The target is a DUF4232 domain-containing protein from Streptomycetaceae.

Target sequence: MDTAAGTTHFQLVFQNTGDSTCTLTGFPGVSFRGRDGAQIGNAADRDTDTAATPVTLIPNAHAAADAQAPSGRSGYSEAECRLKSVSFLGVFPPGSSDQIDAPWKTAECTSSAIHGLKVGPVHPIR

Starting minibinder: QKKKPDIAMLLIVQDEGDKYRVVFYVRRSEKEPYKAPEYFADKDESLKEVIKEAEEEIKKFLEEQ

Predicted complex (target, then binder):
Amino acid sequence: MDTAAGTTHFQLVFQNTGDSTCTLTGFPGVSFRGRDGAQIGNAADRDTDTAATPVTLIPNAHAAADAQAPSGRSGYSEAECRLKSVSFLGVFPPGSSDQIDAPWKTAECTSSAIHGLKVGPVHPIR
Amino acid sequence: QKKKPDIAMLLIVQDEGDKYRVVFYVRRSEKEPYKAPEYFADKDESLKEVIKEAEEEIKKFLEEQ
């Protein structure tokens, strides 16, 4: 039984591209963006059920964050959802002011009453 | 004074039930749009294995004309 209707789970993978060891702690900023760059719907809520812990990254090392997105209308009516095409995912690594624009081809609800996009804290790959 | 970003997003790994959809994000410079090639990985691969494969694909992509 899927009372929330279609949920897509995904992982965002980040890499230390610098030449020194760094530490990532906390949550990425994540939002859907239209072709003009405007935000579609709410930015990701933080899933605080998982504790944020520091991740130490030597050069070229990776960290990941777990996220989930609704699939299409996710059981909401057309009037509630007001579905719109998404062109990219806007991502801020934890503690960064630099947005990364990653192509993302889907349709998502525009309503501010819908909180389908969620992101957890960064964690080591293993 | 502006420092280069030290953290980049490498890829998105999407759970599609029977398989993972892997999209890796590359661009040749900050002034060019991202390209987002995709491939599908078996779900018995670990995330570490997926990342290793994606880095090989990114290297190939960047070496092509």

All structures and binding outcomes here are predicted by computation, and none has been measured.

Val13Thr/Gln14Glu/Ile51Pro scores far below the starting design, which remains the baseline. Originally, binder Val13 makes a backbone hydrogen bond to target Gln11, Gln14 lies against target Thr8 and Phe10, and Ile51 touches target Val13, His62 and Ile125. The mutant has no reliable binding pose. Proline may disrupt the helix carrying position 51, though the mutations cannot be separated.

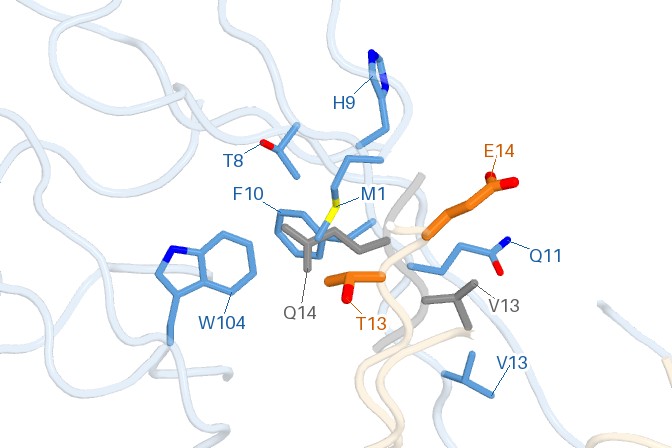
Val13Thr/Gln14Glu near target Thr8, Phe10 and Gln11, with old side chains gray, new ones orange and target residues blue. Only one of the repeated predictions is pictured each time, with dashes for its possible hydrogen bonds; the discussion ignores those that don't recur across predictions.

Asp6Asn/Ala8His/Tyr25Leu scores above the baseline and replaces it. Binder positions 6 and 8, in a loop and the first strand, keep their backbone hydrogen bonds to target Thr17 and Gln15, respectively. On the second strand, Leu25 retains the tyrosine's contact with target Ala102 but not Pro103. These modest changes do not reveal which mutation helps.

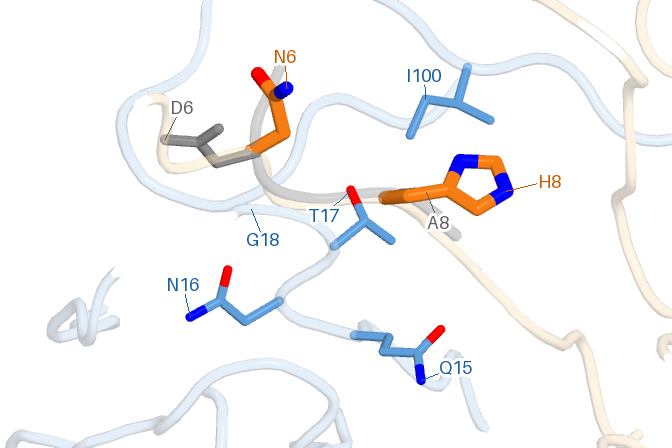
Asp6Asn/Ala8His beside target Gln15, Asn16 and Thr17.

Lys4Leu/Gly17Lys scores below the baseline and is dropped. Both binder positions lie in loops: Lys4 grazes target Ser20, Leu4 only grazes target Asp98, and position 17 makes no lasting contact either way. The pose shifts, and binder Leu11 trades its backbone bond and packing with target Val13 for contacts with Phe10 and Trp104, perhaps a poor exchange.

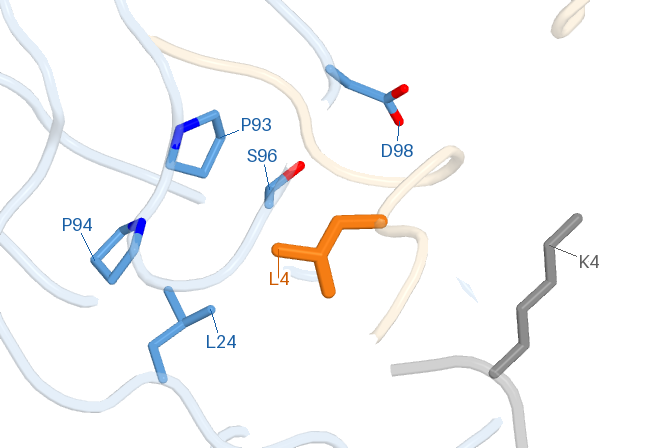
Lys4Leu near target Leu24, Pro93 and Asp98, with the old binder overlaid on the new pose.

Lys4Leu/Gln14Pro/Gly17Lys scores above the baseline, and all three mutations are carried forward. Binder Pro14 rests on target Thr8 and His9, where glutamine touched Thr8, Phe10 and Trp104. Leu4 now meets target Ser96, while Lys17 stays free. Only the proline distinguishes this design from the previous one, so it accounts for the gain in this background, possibly by restraining the end of the first strand.

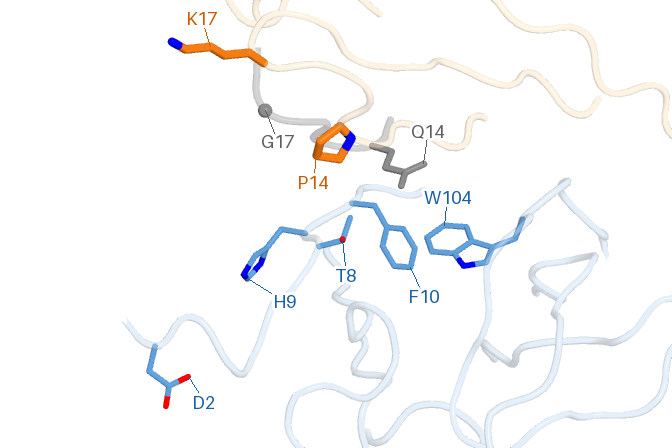
Gln14Pro/Gly17Lys with target Thr8, His9, Phe10 and Trp104.

With Val13Gln/Lys19Phe/Lys48Leu, the design scores below the baseline, which stands. Binder Val13 sat against target Phe10 and Trp104, whereas the polar glutamine keeps only Trp104. On the helix, Leu48 retains target Ile125 but loses Arg126, and loop position 19 has no stable contact before or after. Either loss of packing could contribute.

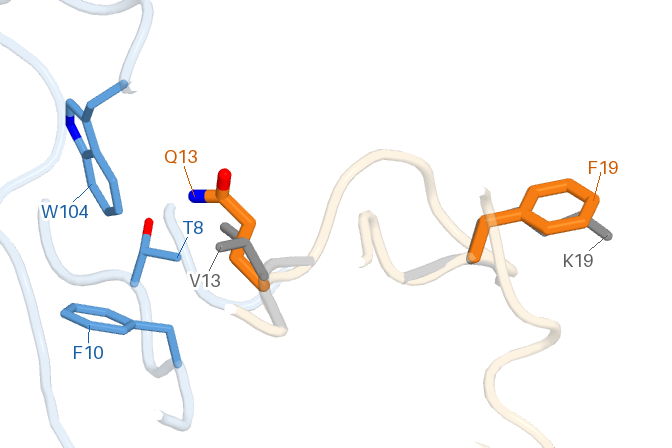
Val13Gln/Lys19Phe with target Thr8, Phe10 and Trp104.

Val23Asn/Glu30Lys scores above the baseline and takes its place. On the binder's second strand, Asn23 settles against target Pro103, which valine only brushed. Lys30, in a loop, comes just within reach of target Asp98, where glutamate made no regular contact. Closer packing and a more compatible charge are both plausible explanations.

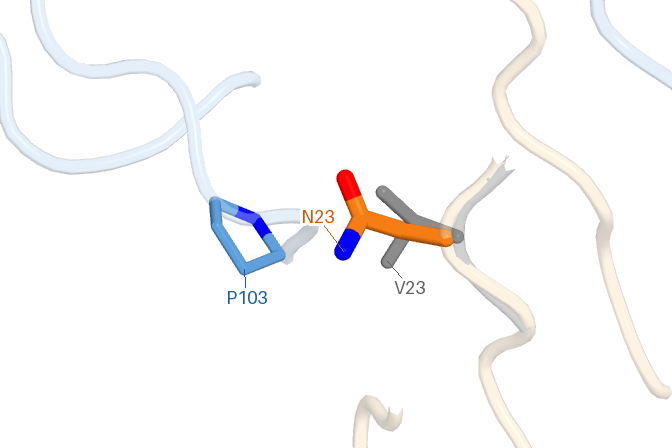
Val23Asn beside target Pro103.

Gln1Tyr/Ile51Leu scores far below the baseline and is discarded. Binder Tyr1 hardly reaches target Ser97, against which glutamine packed. Leu51 keeps the isoleucine's partners, target Val13, His62 and Ile125, but nearby binder Leu10 and Leu47 lose target Val13 and Gln11, respectively. The differently branched side chain may unsettle this cluster, although the contacts hardly explain so large a drop.

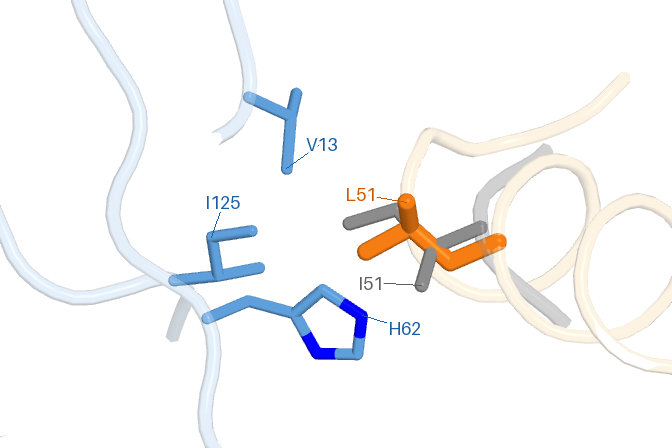
Ile51Leu among target Val13, His62 and Ile125.

Leu4Tyr/Ile7Phe/Lys30Glu also scores below the baseline and is not kept. Binder Leu4 had come to sit against target Cys22, Leu24, Pro93 and Ser96, and tyrosine holds none of these contacts. Phe7 takes over much of that patch but leaves target Phe14, while Glu30 loses the marginal contact with target Asp98. The aromatic pair appears to fit this surface less well than the aliphatic pair, though the charge reversal may also matter.

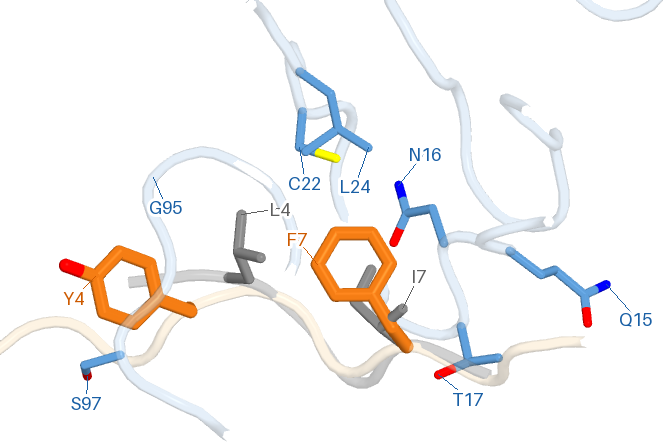
Leu4Tyr/Ile7Phe with target Asn16, Cys22 and Leu24.

Gln1Asn/Met9Ile scores level with the baseline, which is retained. Binder Asn1 gives up target Ser97. In the first strand, Ile9 preserves the methionine's contacts with target Phe14, Val91 and Ile100, and binder Leu11 picks up the one it loses, target Leu12. This greasy pocket seems to accept either hydrophobic side chain, and the Ser97 contact appears dispensable.

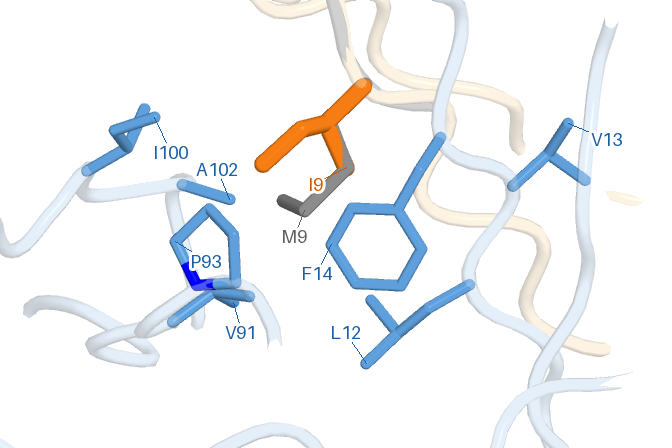
Met9Ile among target Leu12, Phe14, Val91 and Ile100.

Asn6Asp/Leu47Phe/Ile51Leu scores far below the baseline and is set aside. Binder Asp6 loses the asparagine's side-chain hydrogen bond to target Thr17 and its backbone bond to Gly18, and puts a negative charge near target Asp98. Phe47 adds target Val13 to the leucine's contacts with Gln11 and Ile125, while Leu51 keeps the same partners as isoleucine. Charge repulsion and crowding along the helix are possible causes.

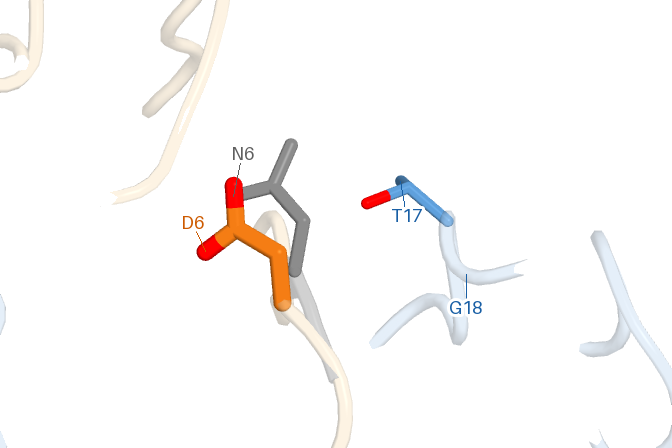
Asn6Asp beside target Thr17 and Gly18.

For Leu10Phe/Leu47Asn, the design again scores far below the baseline, which is unchanged. Binder Phe10 maintains both the backbone bond and the packing with target Val13. Asn47 forms a hydrogen bond to target Gln11 but gives up the leucine's packing against Gln11 and Ile125. An exposed hydrogen bond may be poor compensation for nonpolar contact, and the larger ring at position 10 could add strain.

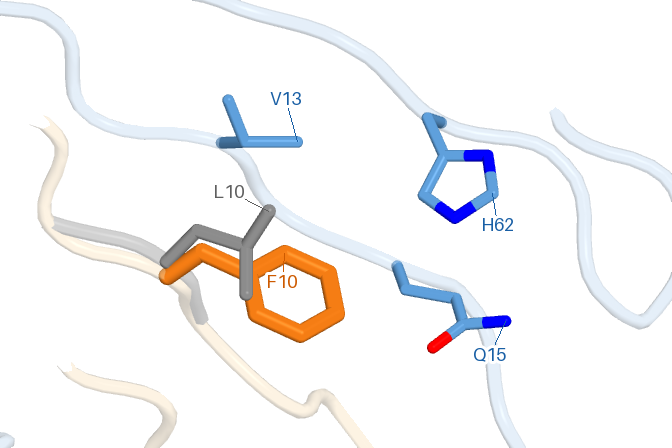
Leu10Phe near target Val13, Gln15 and His62.

Leu25Tyr/Lys48Glu scores far below the baseline and is rejected. Binder Tyr25 adds target Pro103 to the leucine's contacts with Ile100 and Ala102. Glu48, however, scarcely touches target Ile125 and loses the lysine's packing and hydrogen bond with Arg126. That bond involves the target's backbone, to which lysine can donate a hydrogen but glutamate cannot. Its loss is a plausible cause, though the tyrosine may contribute.

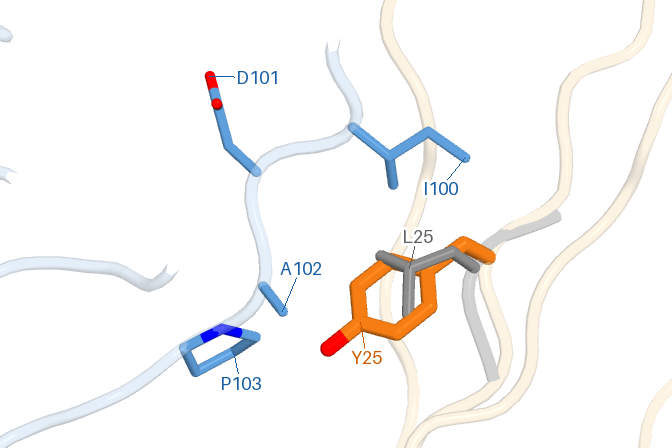
Leu25Tyr beside target Ile100, Ala102 and Pro103.

Leu10Thr/Leu25Lys/Ile51Ser leaves the baseline in place, scoring far below it. Binder Thr10 keeps its backbone bond to target Val13 but no longer packs there. Lys25 leaves target Ile100 and Ala102 and merely skims Asp101. Ser51 hydrogen-bonds to target His62 but loses Val13 and Ile125. Each mutation removes nonpolar contact, which probably explains the decline.

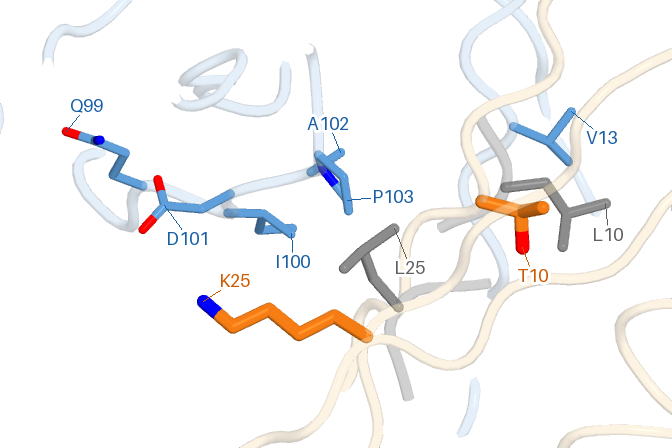
Leu10Thr/Leu25Lys with target Val13, Ile100, Asp101 and Ala102.

Asn6Asp/Met9Lys/Leu10Ile scores far below the baseline and is abandoned. No dependable pose is predicted, so only the old contacts offer guidance. Binder Asn6 bonded to target Thr17 and Gly18, Leu10 paired with target Val13, and Met9 lay among target Leu12, Phe14, Val91 and Ile100. Burying a charged lysine in that pocket is likely to be costly, although it is not tested alone.

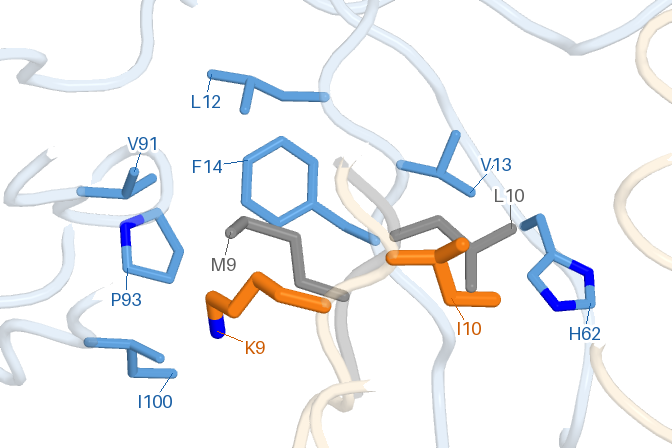
Met9Lys/Leu10Ile with target Leu12, Val13, Phe14 and Val91.

Asp42Pro scores above the baseline and succeeds it. Neither side chain at this binder loop position makes sustained contact with the target, so the effect is presumably indirect, perhaps through stiffening of the loop before the helix. Elsewhere, binder Arg27 gains a salt bridge to target Asp98, and Pro14 and Leu25 gain contacts with target His9 and Asp101, respectively, while a few contacts near the binder's N-terminus lapse.

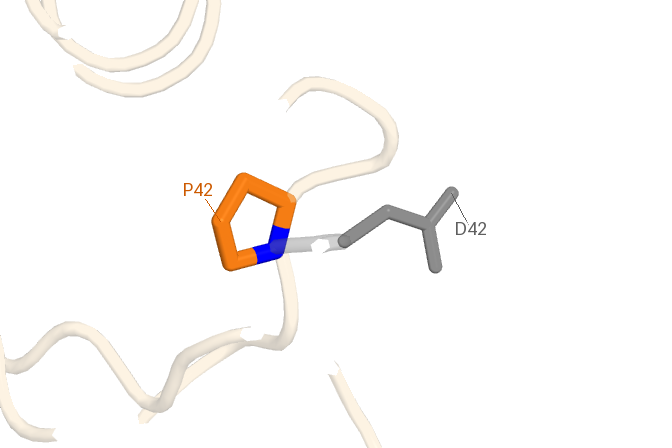
Asp42Pro, with the old binder overlaid on the new pose and no target residue close enough to draw.

Ile7Tyr/His8Thr/Ile51Asn scores far below the baseline and is not adopted. Binder Tyr7 leaves target Phe14 for Pro93 and Ile100 and bonds to Thr17 through the backbone. Thr8 keeps the histidine's contacts and adds a hydrogen bond to target Gln15. Asn51 retains target His62 but loses Val13 and Ile125, suggesting that the added polar bonds do not make up for lost hydrophobic packing.

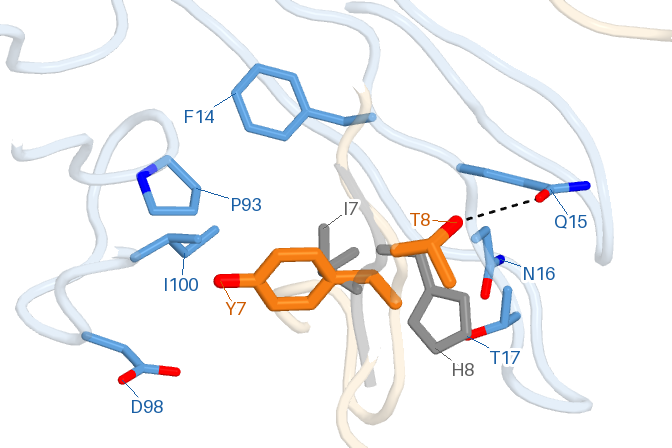
Ile7Tyr/His8Thr with target Phe14, Gln15, Thr17 and Pro93.

The best design carries Lys4Leu/Asp6Asn/Ala8His/Gln14Pro/Gly17Lys/Val23Asn/Tyr25Leu/Glu30Lys/Asp42Pro. It scores far above the starting design, and its interface is predicted with confidence.

Best design: QKKLPNIHMLLIVPDEKDKYRVNFLVRRSKKEPYKAPEYFAPKDESLKEVIKEAEEEIKKFLEEQ

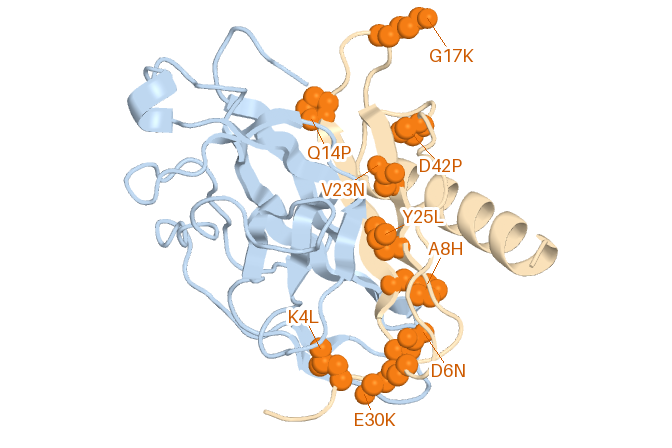
The final complex, with the target pale blue, the binder pale orange and side chains that differ from the start as orange spheres.

The predictions favor a binder that pairs its backbone with the target's strand and adjoining loop, through binder positions 6, 8, 10 and 12 opposite target Thr17, Gln15, Val13 and Gln11. Aliphatic side chains support this pairing: Leu4 on target Cys22, Leu24 and Pro93, Ile7 on Phe14, methionine or isoleucine at position 9 in the Phe14/Val91/Ile100 pocket, and Leu11 and Val13 on Phe10. Binder Leu25 covers target Ile100 and Ala102, with Asn23 against Pro103. Near target Asp98, the models favor neutral Asn6 and positive Arg27.

On the other face of the target strand, binder Leu10, Leu47 and Ile51 cover target Val13, Gln11, His62 and Ile125, flanked by Lys48 at target Arg126 and Glu55 bonding to target Gln15 and His62. Every design that replaces Ile51 scores far below its baseline, even with leucine, although each also carries other mutations. Prolines at binder positions 14 and 42 have the most direct support as predicted improvements. The predictions argue against polar or charged replacements at the hydrophobic positions, aromatic rings in place of the aliphatic side chains, and acidic residues at binder positions 6 and 48, with the caveat that these were tested only in combination with other changes.